Side-chain changes in a minibinder against a Bacillus PRC-barrel domain protein

The target was a PRC-barrel domain-containing protein from Bacillus, possibly a single domain of it: MRTCNELEGLNVYDKQSSLLLGMVTDICFSQEGTCLGFIMEEKRRFYHHRSLLPLPAVTDITTDGVYVDFTEFKPMHIPKQALSYDQLKQKMVKNGSGETLGMLEDVYFSSDSGIIVAYELSDGFFADLSGDKKQVQSSGEPLEIGRNTIVLNE

The starting binder had 72 residues: MKEEIIERLVEELRRLGDFRFLQVRRVGPDRYDISIKPADPNVFDVLNVENITAEELIELLRDLIKDFKEEQ

Backbone model:
């Protein structure tokens, strides 16, 4: 089980050569809330290139970094309809009855399947100062994602 | 001629990608500005590079072409 916050900022290394390829700067989700993989930035002389590391290409996740094997799965364009963790963090989280549950602080997911296991929420701005956070288990139902909201069904 | 190379690389890049704009302007002797906005912001948002040489512009265009070609 992994969290989005522990992945951000990790270096990405090629498994076979140990070459540094880039850095994880975001995590990519489907509209249904499944992790598709990691967004890697690679530095070029005049810009940063962003690509999607598909989850099946990830062989190991350690405190030292993320290791990838590109034999079968290669970096991809980020899908147009995909959602990033940074986008999800900008949204208010509500339950199915419309009650506000809080703001998204972290997402827990299986690195093998991409399935979300739990959400870490805060009550809002002042929760950061108090340190109050709560964990909500995923129901397994697809997320309803709007412009400003995430609805957790069930 | 470097300007002919630049023109060909810009044409190649336009074929590989979808851009809201891709503009190259000569702003002095061996000095260029380039502005690029892809239609898909997931590629990158906007790139503005000013007052670079033809050689630097060619390098930039070749990096972009390589990145667009090598992704699935």
């Amino acid at each position: 089980m992994r969290t989005c916050n522990e992945l951000e900022g990790l270096n990405v290394y090629d498994k076979q050569s140990s070459l540094l390829l880039g850095m994880v700067t975001d995590i990519c989700f489907s509209q249904e809330g499944t992790c598709l993989g990691f967004i890697m930035e690679e530095k070029r002389r005049f810009y940063h290139h962003r690509s999607l590391l598909p989850l099946p290409a990830v062989t190991d996740i350690t405190t030292d970094g993320v290791y990838v094997d590109f034999t079968e799965f290669k970096p991809m364009h980020i899908p147009k309809q995909a959602l990033s963790y940074d986008q999800l963090k900008q949204k208010m989280v509500k339950n199915g009855s419309g009650e506000t549950l809080g703001m998204l602080e972290d997402v827990y997911f299986s690195s093998d399947s991409g399935i979300i296991v739990a959400y870490e929420l805060s009550d809002g701005f002042f929760a950061d100062l108090s340190g109050d956070k709560k964990q909500v288990q995923s129901s397994g139902e697809p997320l309803e994602i709007g412009r400003n909201t995430i609805v957790l069904n069930e | 001629m470097k300007e002919e190379i630049i023109e060909r690389l810009v044409e190649e890049l336009r074929r590989l990608g979808d851009f809201r704009f891709l503009q190259v302007r000569r702003v002095g002797p061996d000095r260029y500005d380039i502005s690029i906005k892809p239609a898909d912001p997931n590629v990158f948002d906007v790139l503005n590079v000013e007052n670079i040489t033809a050689e630097e512009l060619i390098e930039l265009l070749r990096d972009l072409i390589k990145d667009f070609k090598e992704e699935q």

The site centred on a target loop in which the positively charged R44 and R45 preceded the aromatic F46 and Y47, followed by a strand running from H48 to S51. A second target loop, K74 to K80, completed it. All structures and binding outcomes described here were predicted by computation, and none was measured. Each candidate was made from the best design so far, called the working design, and compared with it. Changes always refer to binder residues.

The first candidate was I52->F + L64->P. I52, in the binder's third strand, only grazed target F46, while L64, in its second helix, lay against target Y47 and hydrogen-bonded to it through the backbone. The pair was predicted to be strongly deleterious, and no reliable complex emerged. Proline probably disrupted the helix, although its effect was not separated from that of the phenylalanine.

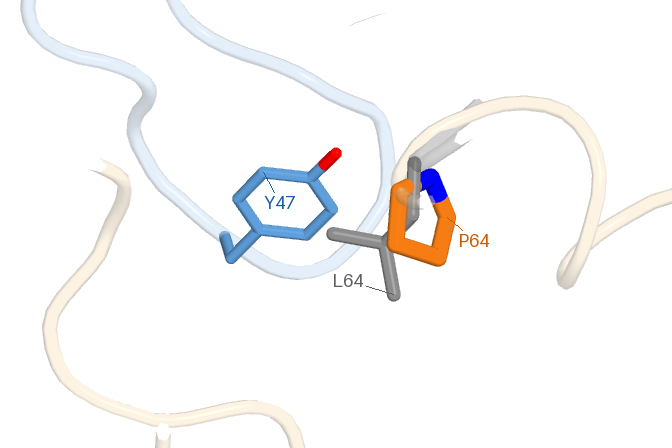
L64->P is shown beside target Y47, with the old side chain gray, the new one orange and the target residue blue. In every panel, a dashed line is a polar contact in that particular model; some don't hold up in repeat predictions, and the text doesn't count them.

In L47->F + Q72->D, the original leucine rested on target Y47 and the terminal glutamine had no lasting contact. This candidate came out far behind in the prediction, with no dependable placement on the target. A rigid ring may have fitted poorly where leucine had been, but the added negative charge could also have mattered.

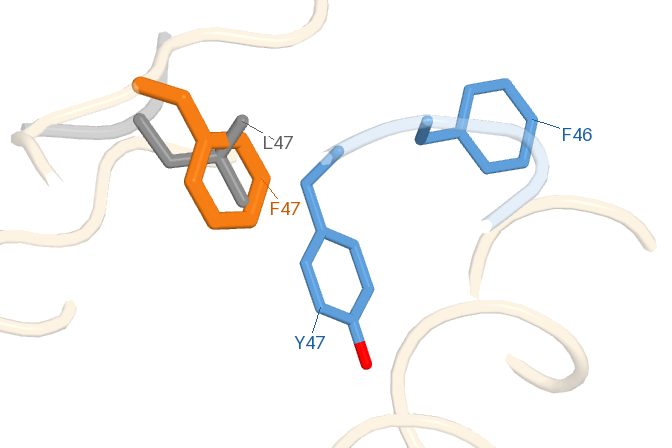
L47->F is shown with target F46 and Y47.

I52->L + L60->I exchanged isomers around target F46, which binder I52 brushed and L60 packed against. It was predicted to bind much worse, and its position on the target was uncertain. Because size and hydrophobicity were preserved, the likely issue was shape: isoleucine branches closer to the backbone and generally suits strands better than helices.

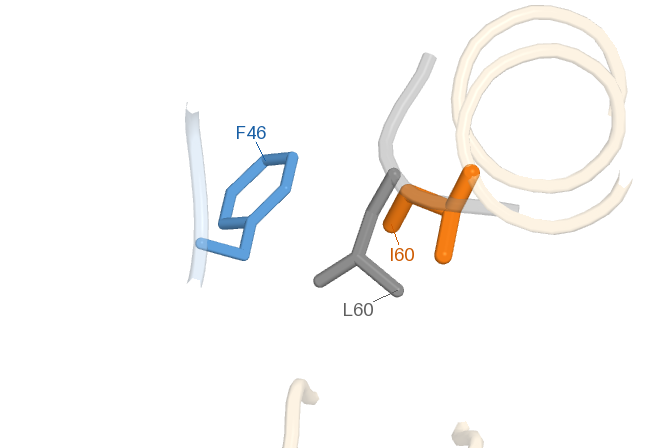
L60->I is shown next to target F46.

Next came V49->Y + D63->N. Binder V49 touched target F46, and D63 met target Y47 through packing and a backbone hydrogen bond. The changes were predicted to be highly deleterious, leaving no trustworthy model of the complex. Crowding by the tyrosine and loss of a negative charge near the target's arginines were both possible causes.

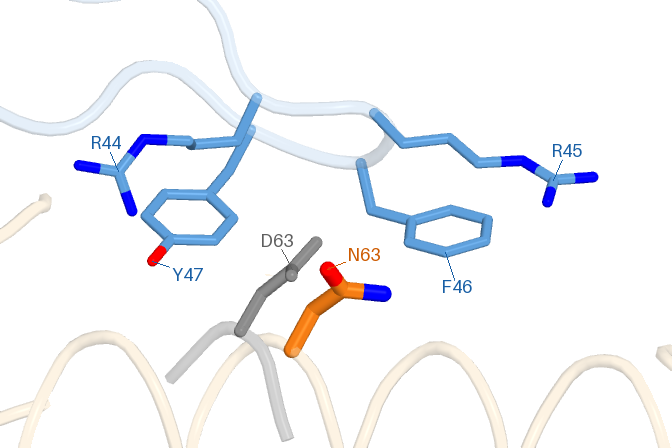
D63->N is shown with target R44, R45, F46 and Y47.

F21->Y + F44->M replaced phenylalanines in the binder's first strand and a loop, neither in steady contact with the target. The candidate was predicted to bind better and became the working design. Neither new residue made a steady contact either, although binder D63 now packed against target R44. The contacts did not clearly explain the gain, and neither change could be credited alone.

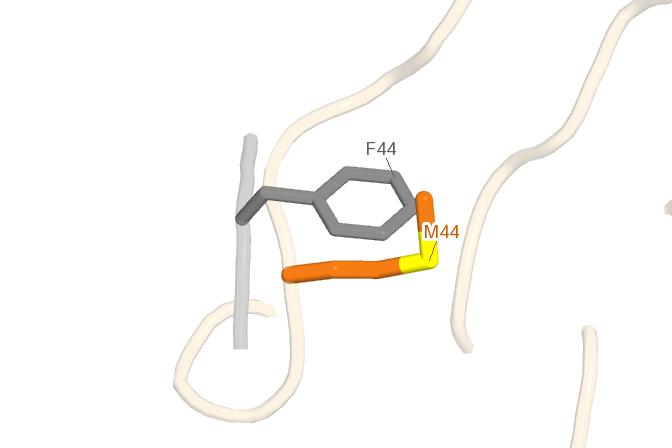
F44->M is shown, with no target residue near enough to draw.

L47->R + I52->Y + E59->D altered the leucine on target Y47, the isoleucine at the edge of target F46 and a glutamate salt-bridged to target R45. It fell far behind in the prediction and yielded no convincing complex. Arginine may have put charge into a hydrophobic contact, and the shorter aspartate may have struggled to reach its partner.

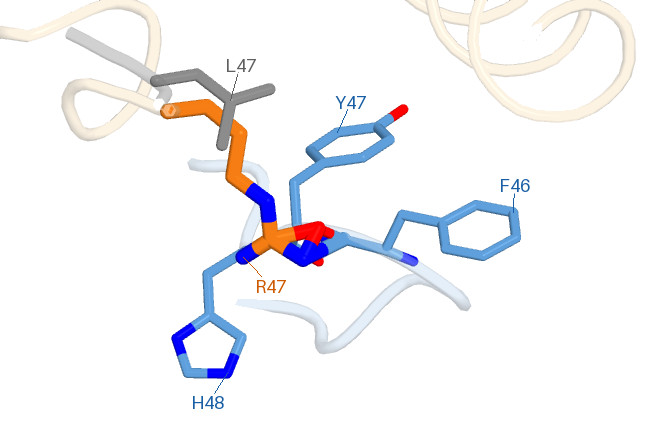
L47->R is shown with target F46, Y47 and H48.

In L47->M + E56->D + E59->V, the same leucine changed along with both helix glutamates that paired with target R45. Binder E56 also lay against target R45 and F46. Binding was predicted to be much worse, with no well-defined arrangement of the two proteins. Shortening one acid and removing the other plausibly loosened the hold on the arginine, though methionine may have contributed.

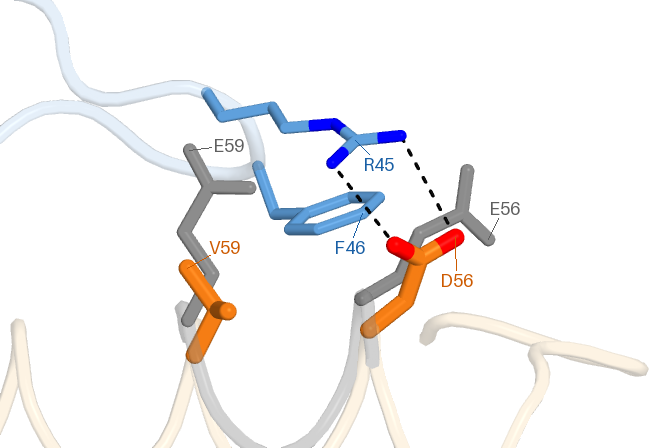
E56->D + E59->V is shown with target R45 and F46.

D45->N changed a single binder loop residue that only lightly touched target R50. It was predicted to be strongly deleterious, and the binder could no longer be placed reliably. So faint a contact did not explain the result. Since asparagine is close to aspartate in size, the charge or hydrogen-bonding pattern probably mattered.

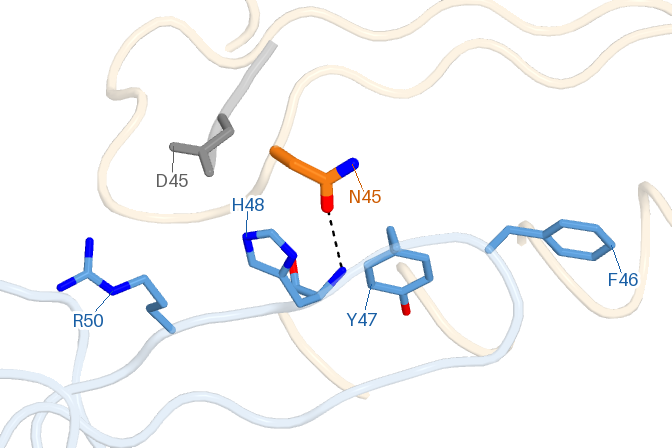
D45->N is shown among target F46, Y47, H48 and R50.

V43->H + V49->W + E56->V involved a loop valine that skimmed target H77, the strand valine on target F46 and a glutamate paired with target R45. The candidate came out far behind in the prediction, without a credible bound structure. As with the earlier tyrosine, a large ring at binder position 49 may have crowded the site, but neither ring was tested alone.

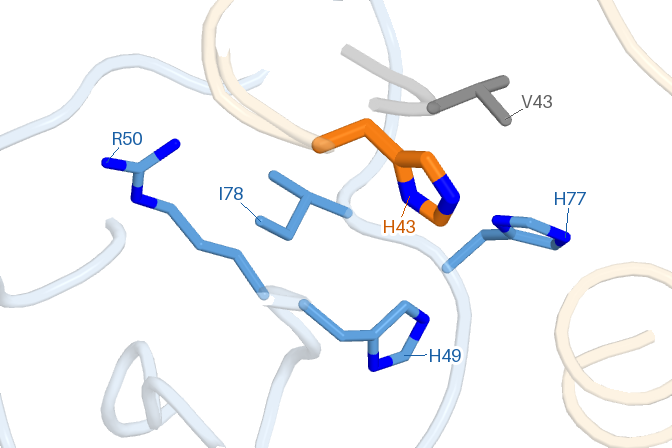
V43->H is shown with target H49, R50, H77 and I78.

D67->K reversed the charge of a helix residue that formed a salt bridge with target R44, hydrogen-bonded to target Y47 and leaned on target H49. It was predicted to bind far worse. The lysine kept the histidine contact and paired with target E42, while binder D63 took over the bridge to target R44. These substitutes apparently could not make up for an acid placed to engage both the arginine and the tyrosine.

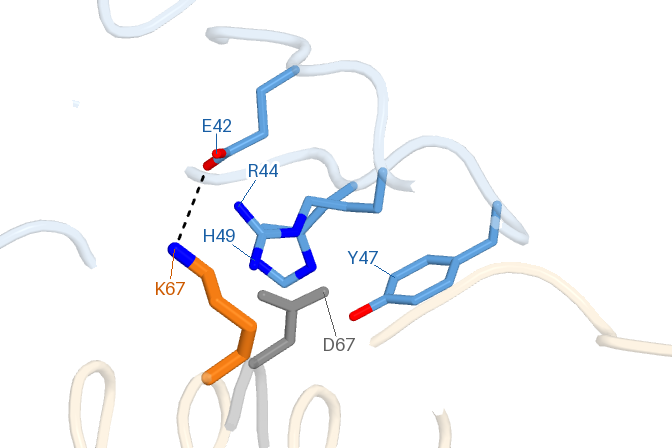
D67->K is shown with target E42, R44, Y47 and H49.

E70->D shortened a helix residue that barely reached target P75. The change was predicted to be neutral and was not kept. The aspartate had no persistent contact, suggesting that the original touch had contributed little.

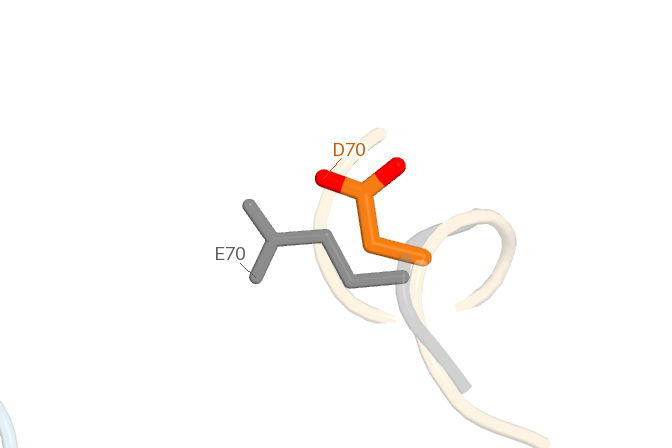
E70->D is shown, with no target residue within drawing range.

P41->Y replaced a loop proline that had no regular contact with the target. It was predicted to be beneficial and entered the working design. The tyrosine itself only brushed target R50, but binder V43 gained a backbone-to-backbone hydrogen bond with that residue, and binder M44 and L60 settled against target Y47. Packing was lost between binder D40 and target K80, binder E56 and target F46, and binder D63 and target R44. Removing proline's constraint may have let the loop, and with it the binder, sit differently.

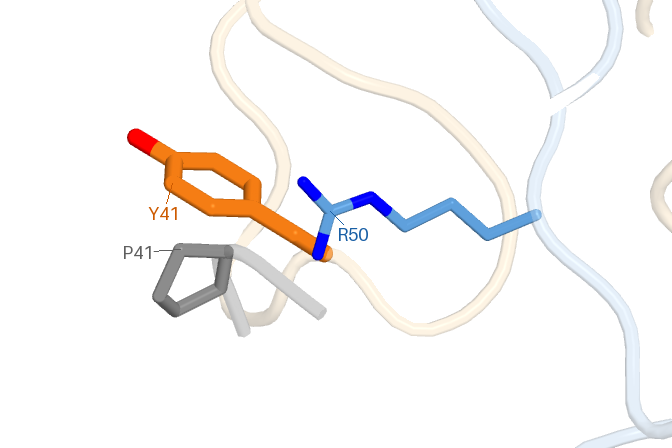
P41->Y is shown near target R50, with the old binder laid onto the new pose.

The next candidate was V43->T + D45->F + E71->D. In the updated working design, V43 had its backbone bond to target R50, D45 packed against target H48 and hydrogen-bonded to its backbone and side chain, and E71 had no stable contact. The set was predicted to be severely deleterious and gave no reliable complex. Phenylalanine could not supply aspartate's side-chain hydrogen bonds, a plausible cause given the earlier result for D45->N.

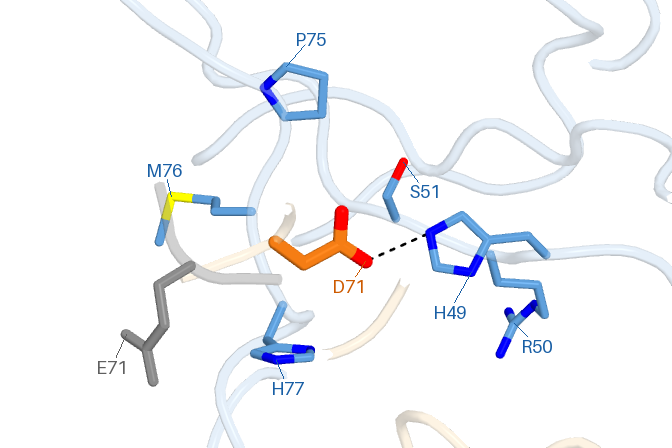
E71->D is shown with target H49, R50, S51, P75, M76 and H77.

L47->S + L60->E + E71->R replaced two leucines that both lay against target F46 and Y47, together with the unengaged glutamate. It was predicted to bind much worse, and no clear binding position was found. Polar side chains in place of the leucines probably removed much of the hydrophobic surface that received the target's rings.

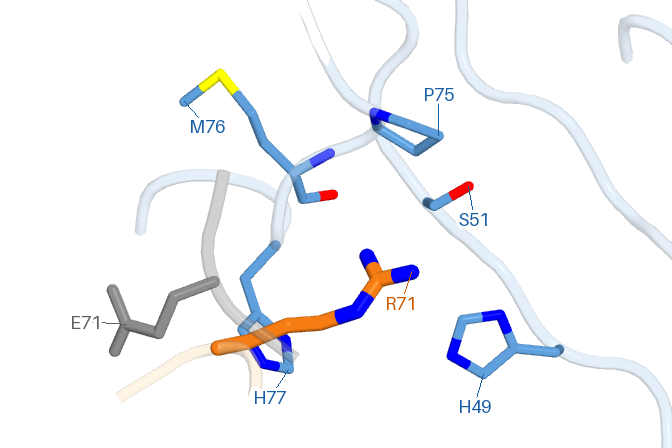
E71->R is shown with target H49, S51, P75, M76 and H77.

D67->E + F68->A lengthened the acid that contacted target R44, Y47 and H49 and trimmed its neighbour. Both original residues also made backbone hydrogen bonds to target H77. The pair came out far behind in the prediction, and the complex was too uncertain to interpret. Glutamate may have misplaced the charge, or losing the ring may have destabilized the binder's own packing.

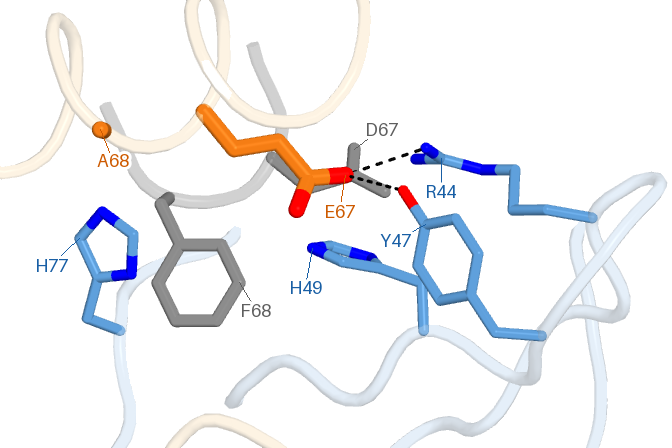
D67->E + F68->A is shown with target R44, Y47, H49 and H77.

In N42->D + D63->H + E71->L, the asparagine had rested on target I78, the aspartate had a backbone hydrogen bond to target Y47, and the glutamate lacked a steady partner. The candidate was predicted to bind better, and all three changes were kept. Binder D42 packed against target H77 and I78, hydrogen-bonding to the former and to the backbone of the latter. Binder H63 scarcely touched target Y47, while L71 nestled among target H49, S51, P75, M76 and H77.

Elsewhere, binder D18 and D40 formed salt bridges with target K80, and binder Y41 packed against target R50. Binder E59 lost its bridge to target R45, and binder D67 its backbone bond to target H77. Closer engagement of the target's second loop probably outweighed these losses, although no single change was isolated.

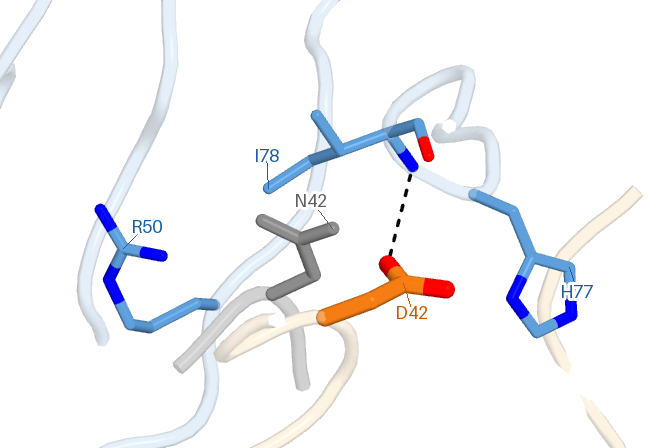
N42->D is shown with target R50, H77 and I78.

That candidate was the best design overall and was predicted to bind far better than the start, with a confidently modelled interface. It carried F21->Y + P41->Y + N42->D + F44->M + D63->H + E71->L.

Its sequence was: MKEEIIERLVEELRRLGDFRYLQVRRVGPDRYDISIKPADYDVMDVLNVENITAEELIELLRHLIKDFKELQ

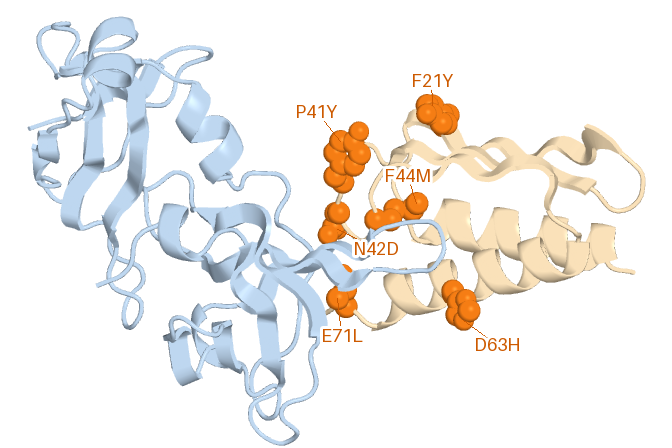
The whole final complex is shown with the target pale blue, the binder pale orange and the side chains that differ from the start as orange spheres.

Taken together, the predictions favored a hydrophobic surface of moderately sized side chains against target F46 and Y47, supplied by binder M44, L47, V49, L60 and L64. Around it they favored acids facing the target's positive charges: binder D67 at target R44, E56 at target R45, and D18 and D40 at target K80. Along the target strand, binder V43 and D45 provided backbone hydrogen bonds to R50 and H48, respectively. Single changes gave the clearest support for aspartate at binder positions 45 and 67 and for tyrosine over proline at 41. Aspartate at 42 and leucine at 71, both contacting the target's second loop, were favored as part of a group.

The predictions argued directly against replacing binder D45 with its neutral amide or reversing the charge of D67. With less certainty, because the changes came in combinations, they also disfavored proline in the contacting helix, shortening or removing the acid at binder position 56, and putting bulky, polar or differently branched side chains against the target's aromatic pair.